Client: The target is the S23 ribosomal protein from the Parcubacteria group, or possibly one domain of it.

Target sequence: MAQSFRDLRIWQDAYSLLLKVYSLSKDFPRHESYILESQLKKAALSIVANIAESQGRYGYQDKIQFLIVARGSVEETRSHLSVALGLGYIEKKPFQLLDDSYQNVAKGINSLVSYIRRQKNQQ

Starting minibinder: SESPFAKLLKKVEAGDISVQFELLDKGLKSMKAAANGDEETEDGDPVMNEQDYKDFVRALKLLVDML

Consultant: All the structures and effects discussed here come from computation, not from experiment.

Client: What does L60→V do in the binder's third helix?

Consultant: The starting design has no reliable placement on the target, so L60 has no known partners. The mutation is a predicted loss. The mutant cannot be placed either, leaving no contacts to explain the result. The starting design remains the incumbent, meaning the best so far and the basis for the next mutant.

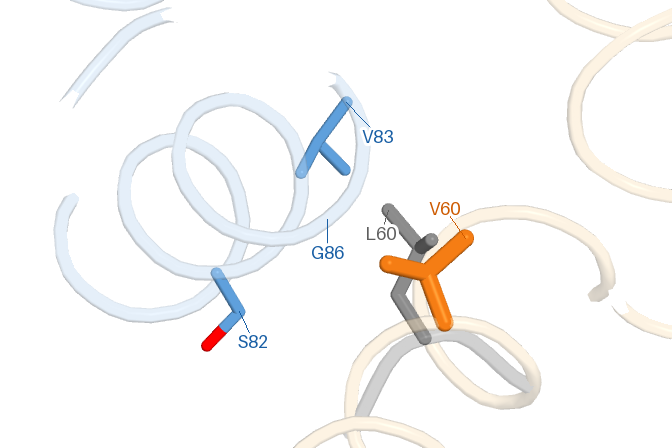
Binder mutation L60→V, with the old binder laid onto the new pose, the old side chain in gray, the new one in orange and target residues S82, V83 and G86 in blue. Dashes in these pictures mark polar contacts in a single prediction; the discussion ignores those that don't recur across predictions.

Client: What about L24→M in the second helix, with Y53→N and L63→F in the third?

Consultant: None of the original residues has dependable contacts. Together the mutations are predicted to weaken binding and are dropped. The pose stays uncertain, and no single change can be blamed.

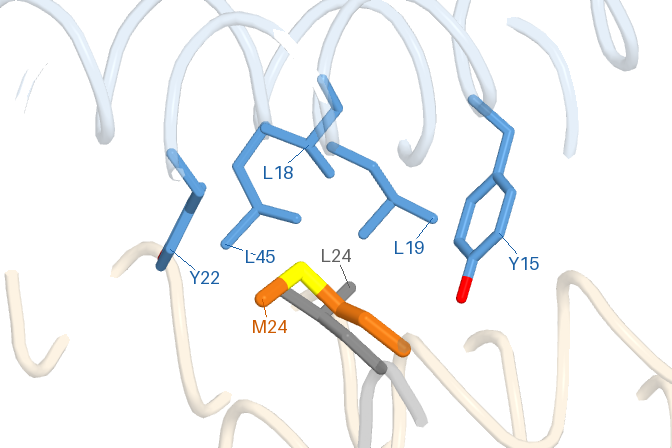
L24→M, shown with target residues Y15, L18, L19, Y22 and L45.

Client: And Q20→D and L28→F in the second helix, combined with L60→M?

Consultant: Again, what the old side chains touch is unknown. This is a predicted loss against the starting design, with no trustworthy pose to suggest why.

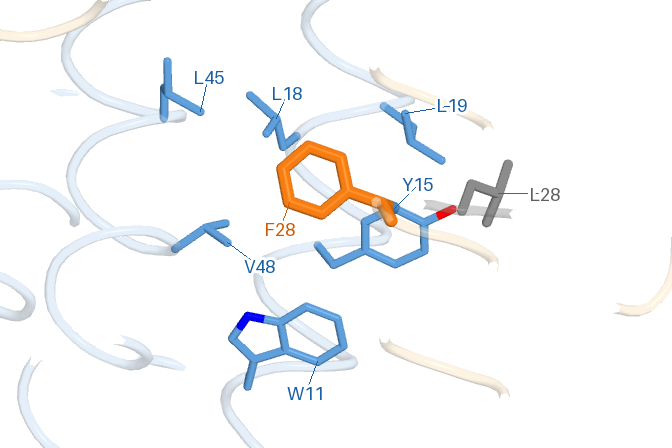
L28→F, shown with target residues W11, Y15, L18, L19, L45 and V48.

Client: How does the combination of L24→E, Y53→F and L63→N fare?

Consultant: It makes two leucines polar and removes a tyrosine's hydroxyl, all at positions without established partners. Binding is predicted to weaken, so the incumbent stays. The placement is still unresolved, and so is the cause.

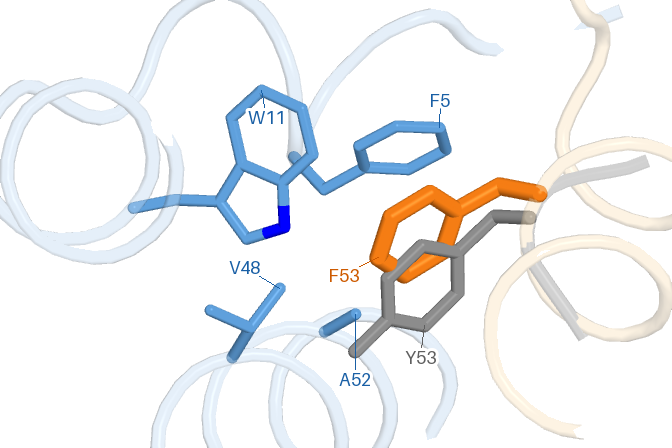
Y53→F, with the old binder laid onto the new pose, beside target residues F5, W11, V48 and A52.

Client: What happens with V64→A alone?

Consultant: V64 lies late in the third helix, with no contacts that can be assigned. Trimming it gives a large predicted gain, and this mutant becomes the incumbent. The binder now has a defined pose, in which A64 rests against target L45 and its backbone hydrogen-bonds to target K42. A smaller side chain may help this version of the helix settle, though the backbone bond does not itself require alanine.

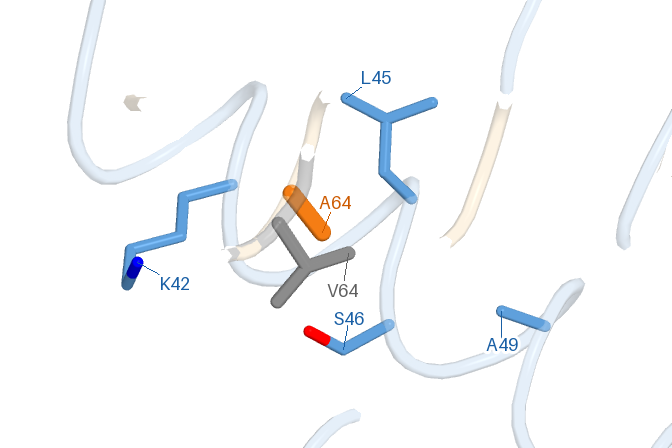
V64→A, shown with target residues K42, L45, S46 and A49.

Client: With A64 in place, what does E50→K do?

Consultant: E50, early in the third helix, forms a salt bridge with target R6. Reversing its charge is predicted to weaken binding, so E50 stays. K50 finds no lasting partner, although binder L24 picks up a contact with target L18. In this pose, the likely cost is replacing an attraction to arginine with a like charge.

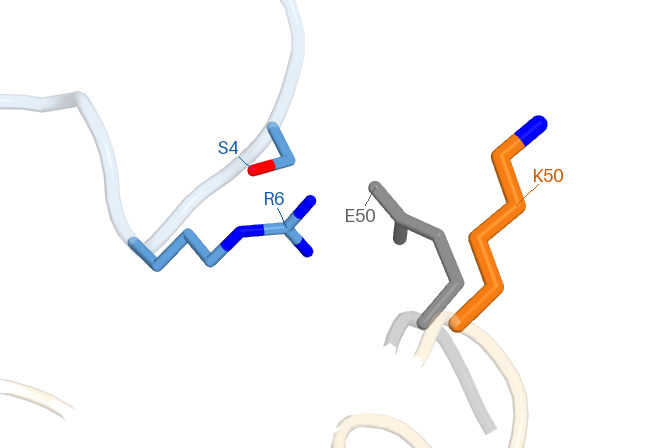
E50→K, shown with target residues S4 and R6.

Client: And E50→H at the same position?

Consultant: This also replaces the glutamate paired with target R6, and the result is a predicted loss. H50 makes no consistent contact, and binder L60 comes away from target L45. Histidine has no negative charge, so it probably cannot stand in for the salt bridge.

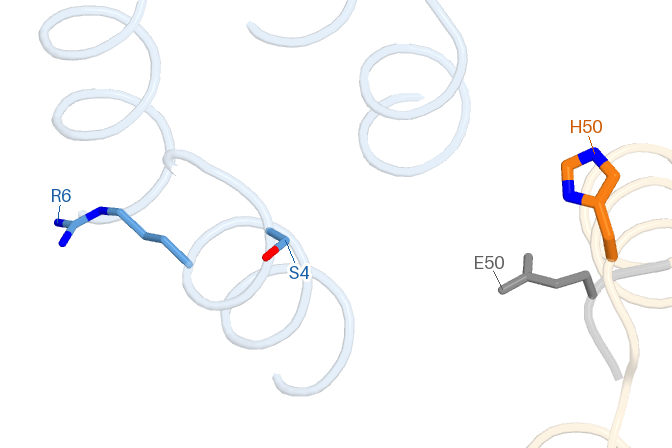
E50→H, shown with target residues S4 and R6.

Client: What about V57→S, in the middle of that helix?

Consultant: V57 sits against target F5 and A52. Serine is predicted to weaken binding and is not kept. It only grazes target A49 and A52, while binder Y53 loses its contact with target R6. A small polar side chain seems to cover this nonpolar patch less well than valine.

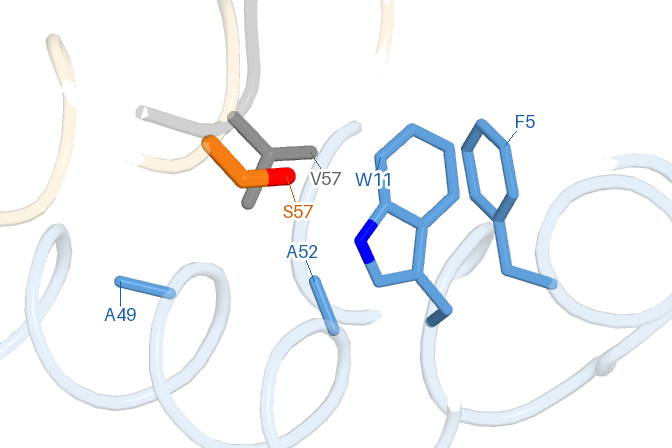
V57→S, shown with target residues F5, W11, A49 and A52.

Client: How does L63→K compare with the incumbent?

Consultant: L63 makes only glancing contact with target L45. The mutation brings a large predicted loss, and the binder no longer has a reliable pose. So light a contact hardly explains that. The leucine may support the binder's own fold, or a positive charge may be unwelcome near the target's hydrophobic surface.

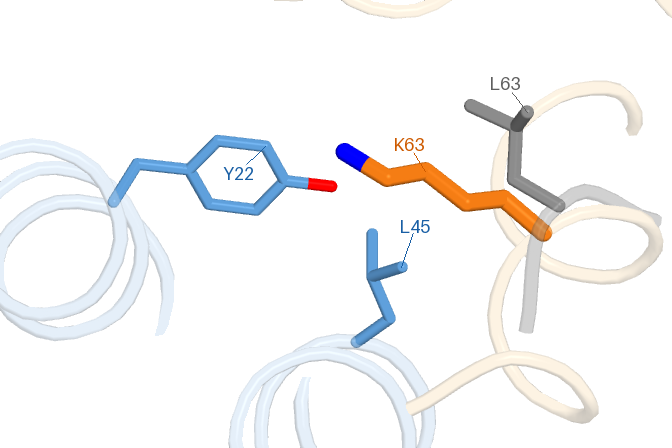
L63→K, with the mutant laid onto the earlier design's pose, beside target residues Y22 and L45.

Client: Suppose E50→K, Y53→H and A64→V come together?

Consultant: In the incumbent, E50 pairs with target R6, Y53 leans on target F5 and R6, and A64 meets target K42 and L45. The combination is a predicted gain, and all three mutations carry forward.

The pose shifts. K50 now lies against target Y58 and hydrogen-bonds to it, while H53 bonds to the backbone of target A52 and touches target Q55. V64 keeps the backbone bond to target K42 and contacts target L45 and S46. On the second helix, F21 gains target L19 and L28 gains target W11 and Q12, while L24 gives up a backbone bond to target Y15 and contacts with target L19 and Y22.

Lysine at 50 and valine at 64 were each less favorable earlier, so their value probably depends on the pose and their neighbors. No one mutation can take the credit.

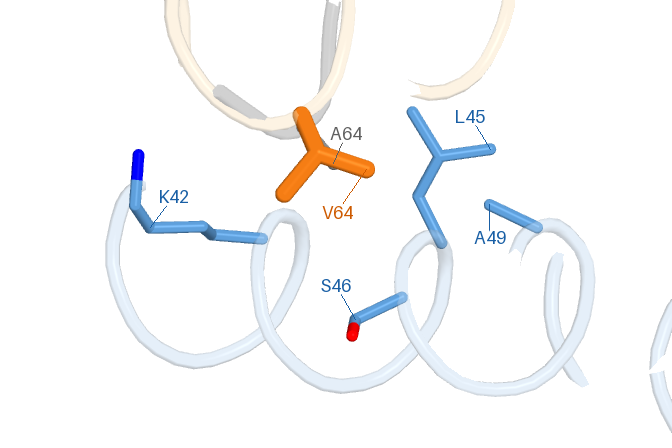
A64→V, shown with target residues K42, L45, S46 and A49.

Client: From there, what do H53→Y, K61→R and V64→T do?

Consultant: All are on the third helix. H53 engages target A52 and Q55, K61 forms a salt bridge with target E53, and V64 meets target K42, L45 and S46. This mutant is predicted to weaken binding greatly and is discarded.

Y53 retains the bond to target A52 and touches target G56. R61 keeps the salt bridge and adds a hydrogen bond to target N50. T64 holds on to target K42 and S46 but loses L45. Putting a hydroxyl in place of a valine methyl beside that leucine is a plausible cost, though the three effects cannot be separated here.

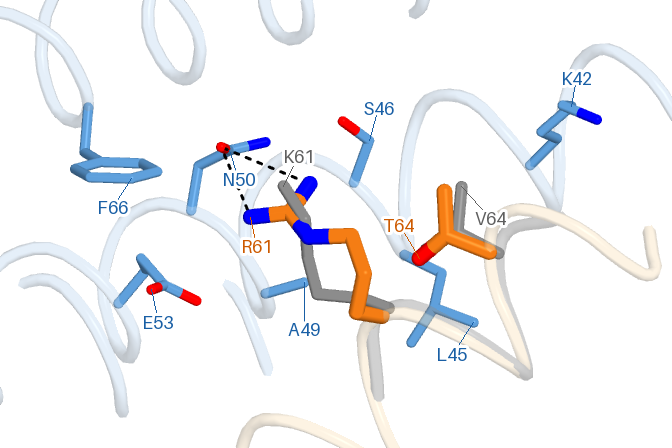
V64→T and K61→R, shown with target residues K42, L45, S46, A49, N50, E53 and F66.

Client: What about A35→N, toward the end of the second helix?

Consultant: A35 just brushes target F5 and L8. Asparagine gives a predicted loss, so alanine stays. N35 makes fuller contact with target L8, but binder H53 loses its contact with target Q55. A polar amide may gain too little against leucine to repay the cost of shedding water.

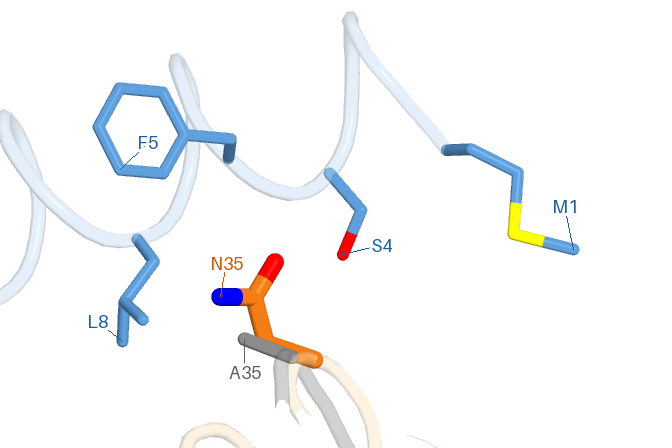
A35→N, shown with target residues M1, S4, F5 and L8.

Client: And L60→N?

Consultant: In the current pose, L60 covers target A49. The predicted loss is large, and the mutant cannot be placed with confidence. Leucine probably supplies nonpolar bulk that seats the helix or stabilizes the binder's core. The earlier predicted loss with the smaller valine is consistent with that reading.

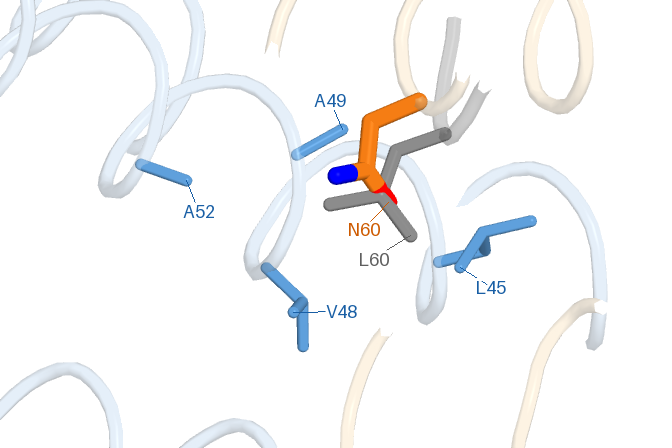
L60→N, shown with target residues L45, V48, A49 and A52.

Client: What does Q20→M do in the second helix?

Consultant: Q20 lies against target Y22 and hydrogen-bonds to it. Methionine is predicted to strengthen binding greatly, making this mutant the incumbent. M20 gives up the hydrogen bond but stays against target Y22 and also reaches target L45. Its flexible, nonpolar chain likely suits the space between an aromatic ring and a leucine better than an amide does.

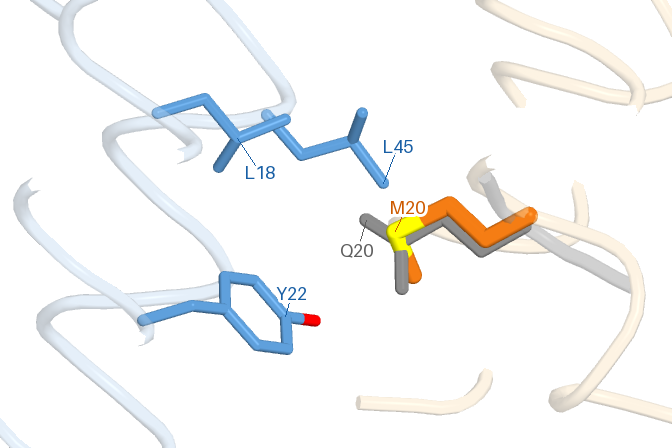
Q20→M, shown with target residues L18, Y22 and L45.

Client: How about L67→W at the binder's tail?

Consultant: L67 nestles against target K41, K42 and L45, and its backbone bonds to target S38. Tryptophan produces a large predicted loss and is not kept. W67 retains those three neighbors and adds target Y22, but the S38 bond disappears. Binder V64 and D65 also lose their backbone bonds to target K42, though V64 now rests against it, and binder F21 loses target Y15. The bulky ring probably displaces the end of the binder, costing more than its added contact provides.

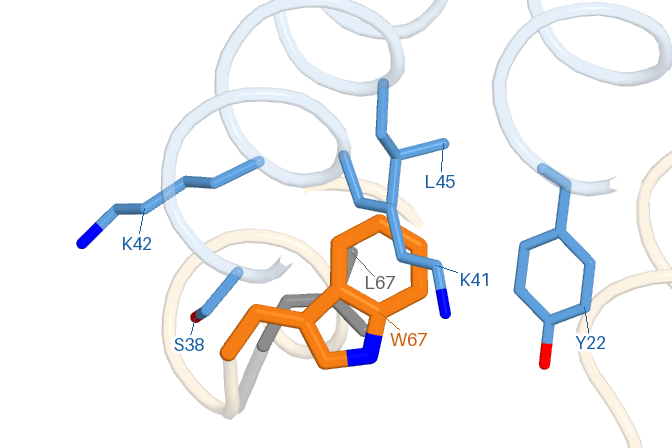
L67→W, shown with target residues Y22, S38, K41, K42 and L45.

Client: What happens with A35→F?

Consultant: In this incumbent, A35 lightly touches target S4 and L8. Predicted binding is essentially unchanged, and alanine stays. F35 lies against target S4, F5 and L8, while binder M31 loses its contact with that same L8, so the changes may cancel. Compared with asparagine earlier, a nonpolar group seems better tolerated here.

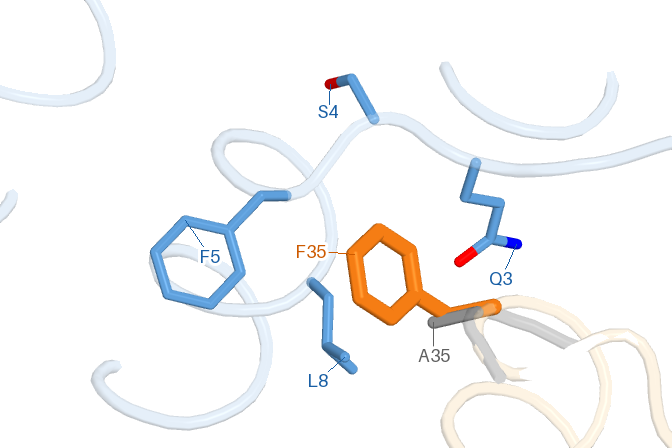
A35→F, shown with target residues Q3, S4, F5 and L8.

Client: And H53→Y on its own?

Consultant: H53 now hydrogen-bonds to the backbone of target A52 and G56. The prediction is about level, so the incumbent keeps histidine. Y53 bonds to target Q55 and the A52 backbone and rests on target A52 and G56. Elsewhere, binder K32 loses target L8 and binder F56 loses target A52.

Either polar ring appears to serve. That points toward K61→R or V64→T as the source of the earlier large predicted loss, although that mutant also lacked M20.

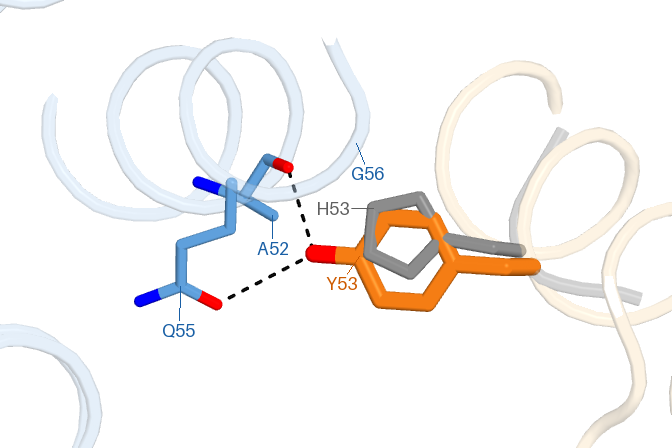
H53→Y, shown with target residues A52, Q55 and G56.

Client: What does K50→N do?

Consultant: K50 rests against target Y58. The mutation makes no appreciable difference to predicted binding and is not adopted. N50 has no persistent target contact, which suggests that the lysine's contact contributes little in this pose.

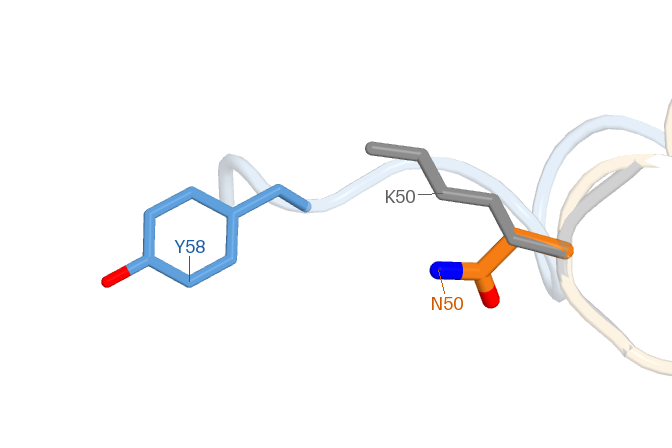
K50→N, shown with target residue Y58.

Client: How does V57→I fare?

Consultant: V57 fits against target A52 and E53. Isoleucine is predicted to weaken binding, so valine stays. I57 touches the same residues, but binder H53 loses its bond to target A52, binder F56 comes away from that alanine, and binder K61 loses its bond to target N50. The extra carbon may prop the helix away from the surface. Since serine was a predicted loss in the earlier pose, both size and nonpolar character seem to matter.

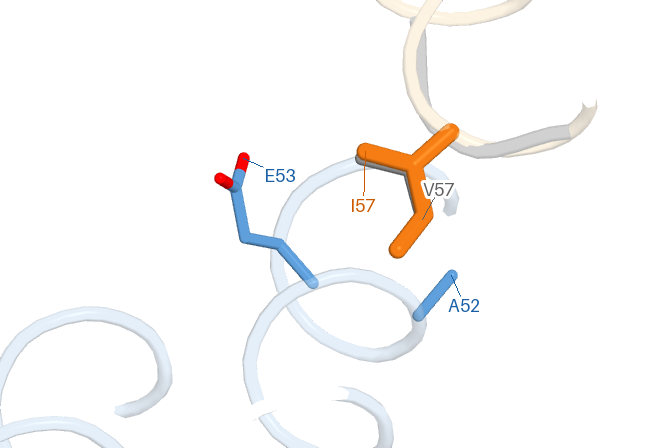
V57→I, shown with target residues A52 and E53.

Client: Which design is best overall?

Consultant: It is the incumbent established by Q20→M: SESPFAKLLKKVEAGDISVMFELLDKGLKSMKAAANGDEETEDGDPVMNKQDHKDFVRALKLLVDML

It differs from the start by Q20→M, E50→K and Y53→H, with position 64 back to valine after passing through alanine. It shows a large predicted gain over the starting design and has a confidently modelled interface.

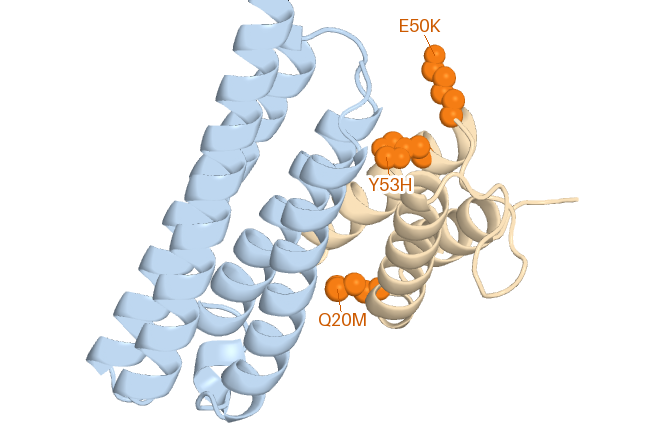
The whole final complex, with the target in pale blue, the binder in pale orange and the side chains that differ from the start as orange spheres.

Client: What does this target want from a binder?

Consultant: The predictions favor two helices presenting mostly nonpolar side chains. On the binder's second helix, M20, F21, L24, L28 and M31 cover the target surface around L8, W11, Y15, L18, L19 and Y22. The clearest preference there is for flexible, hydrophobic methionine at 20, spanning target Y22 and L45. The other positions are supported mainly by their modelled contacts.

On the third helix, F56, V57 and L60 lie over target A49 and A52, with compact valine favored at 57 and leucine at 60. Around them, the favored design has a hydrogen-bonding ring, histidine or tyrosine, at 53, lysine at 61 facing target N50 and E53, and a small nonpolar residue at 64 beside target L45. The backbone of binder residues 64, 65 and 67 fastens the tail to target K42 and S38. Binder position 50 accepts lysine or asparagine in this pose, and 35 accepts alanine or phenylalanine.

The predictions disfavor the polar replacements seen at binder positions 35, 57 and 60, lysine at 63, and added bulk at 57 or 67. A larger side chain appears to help only when it reaches new surface without pulling its neighbors off the target.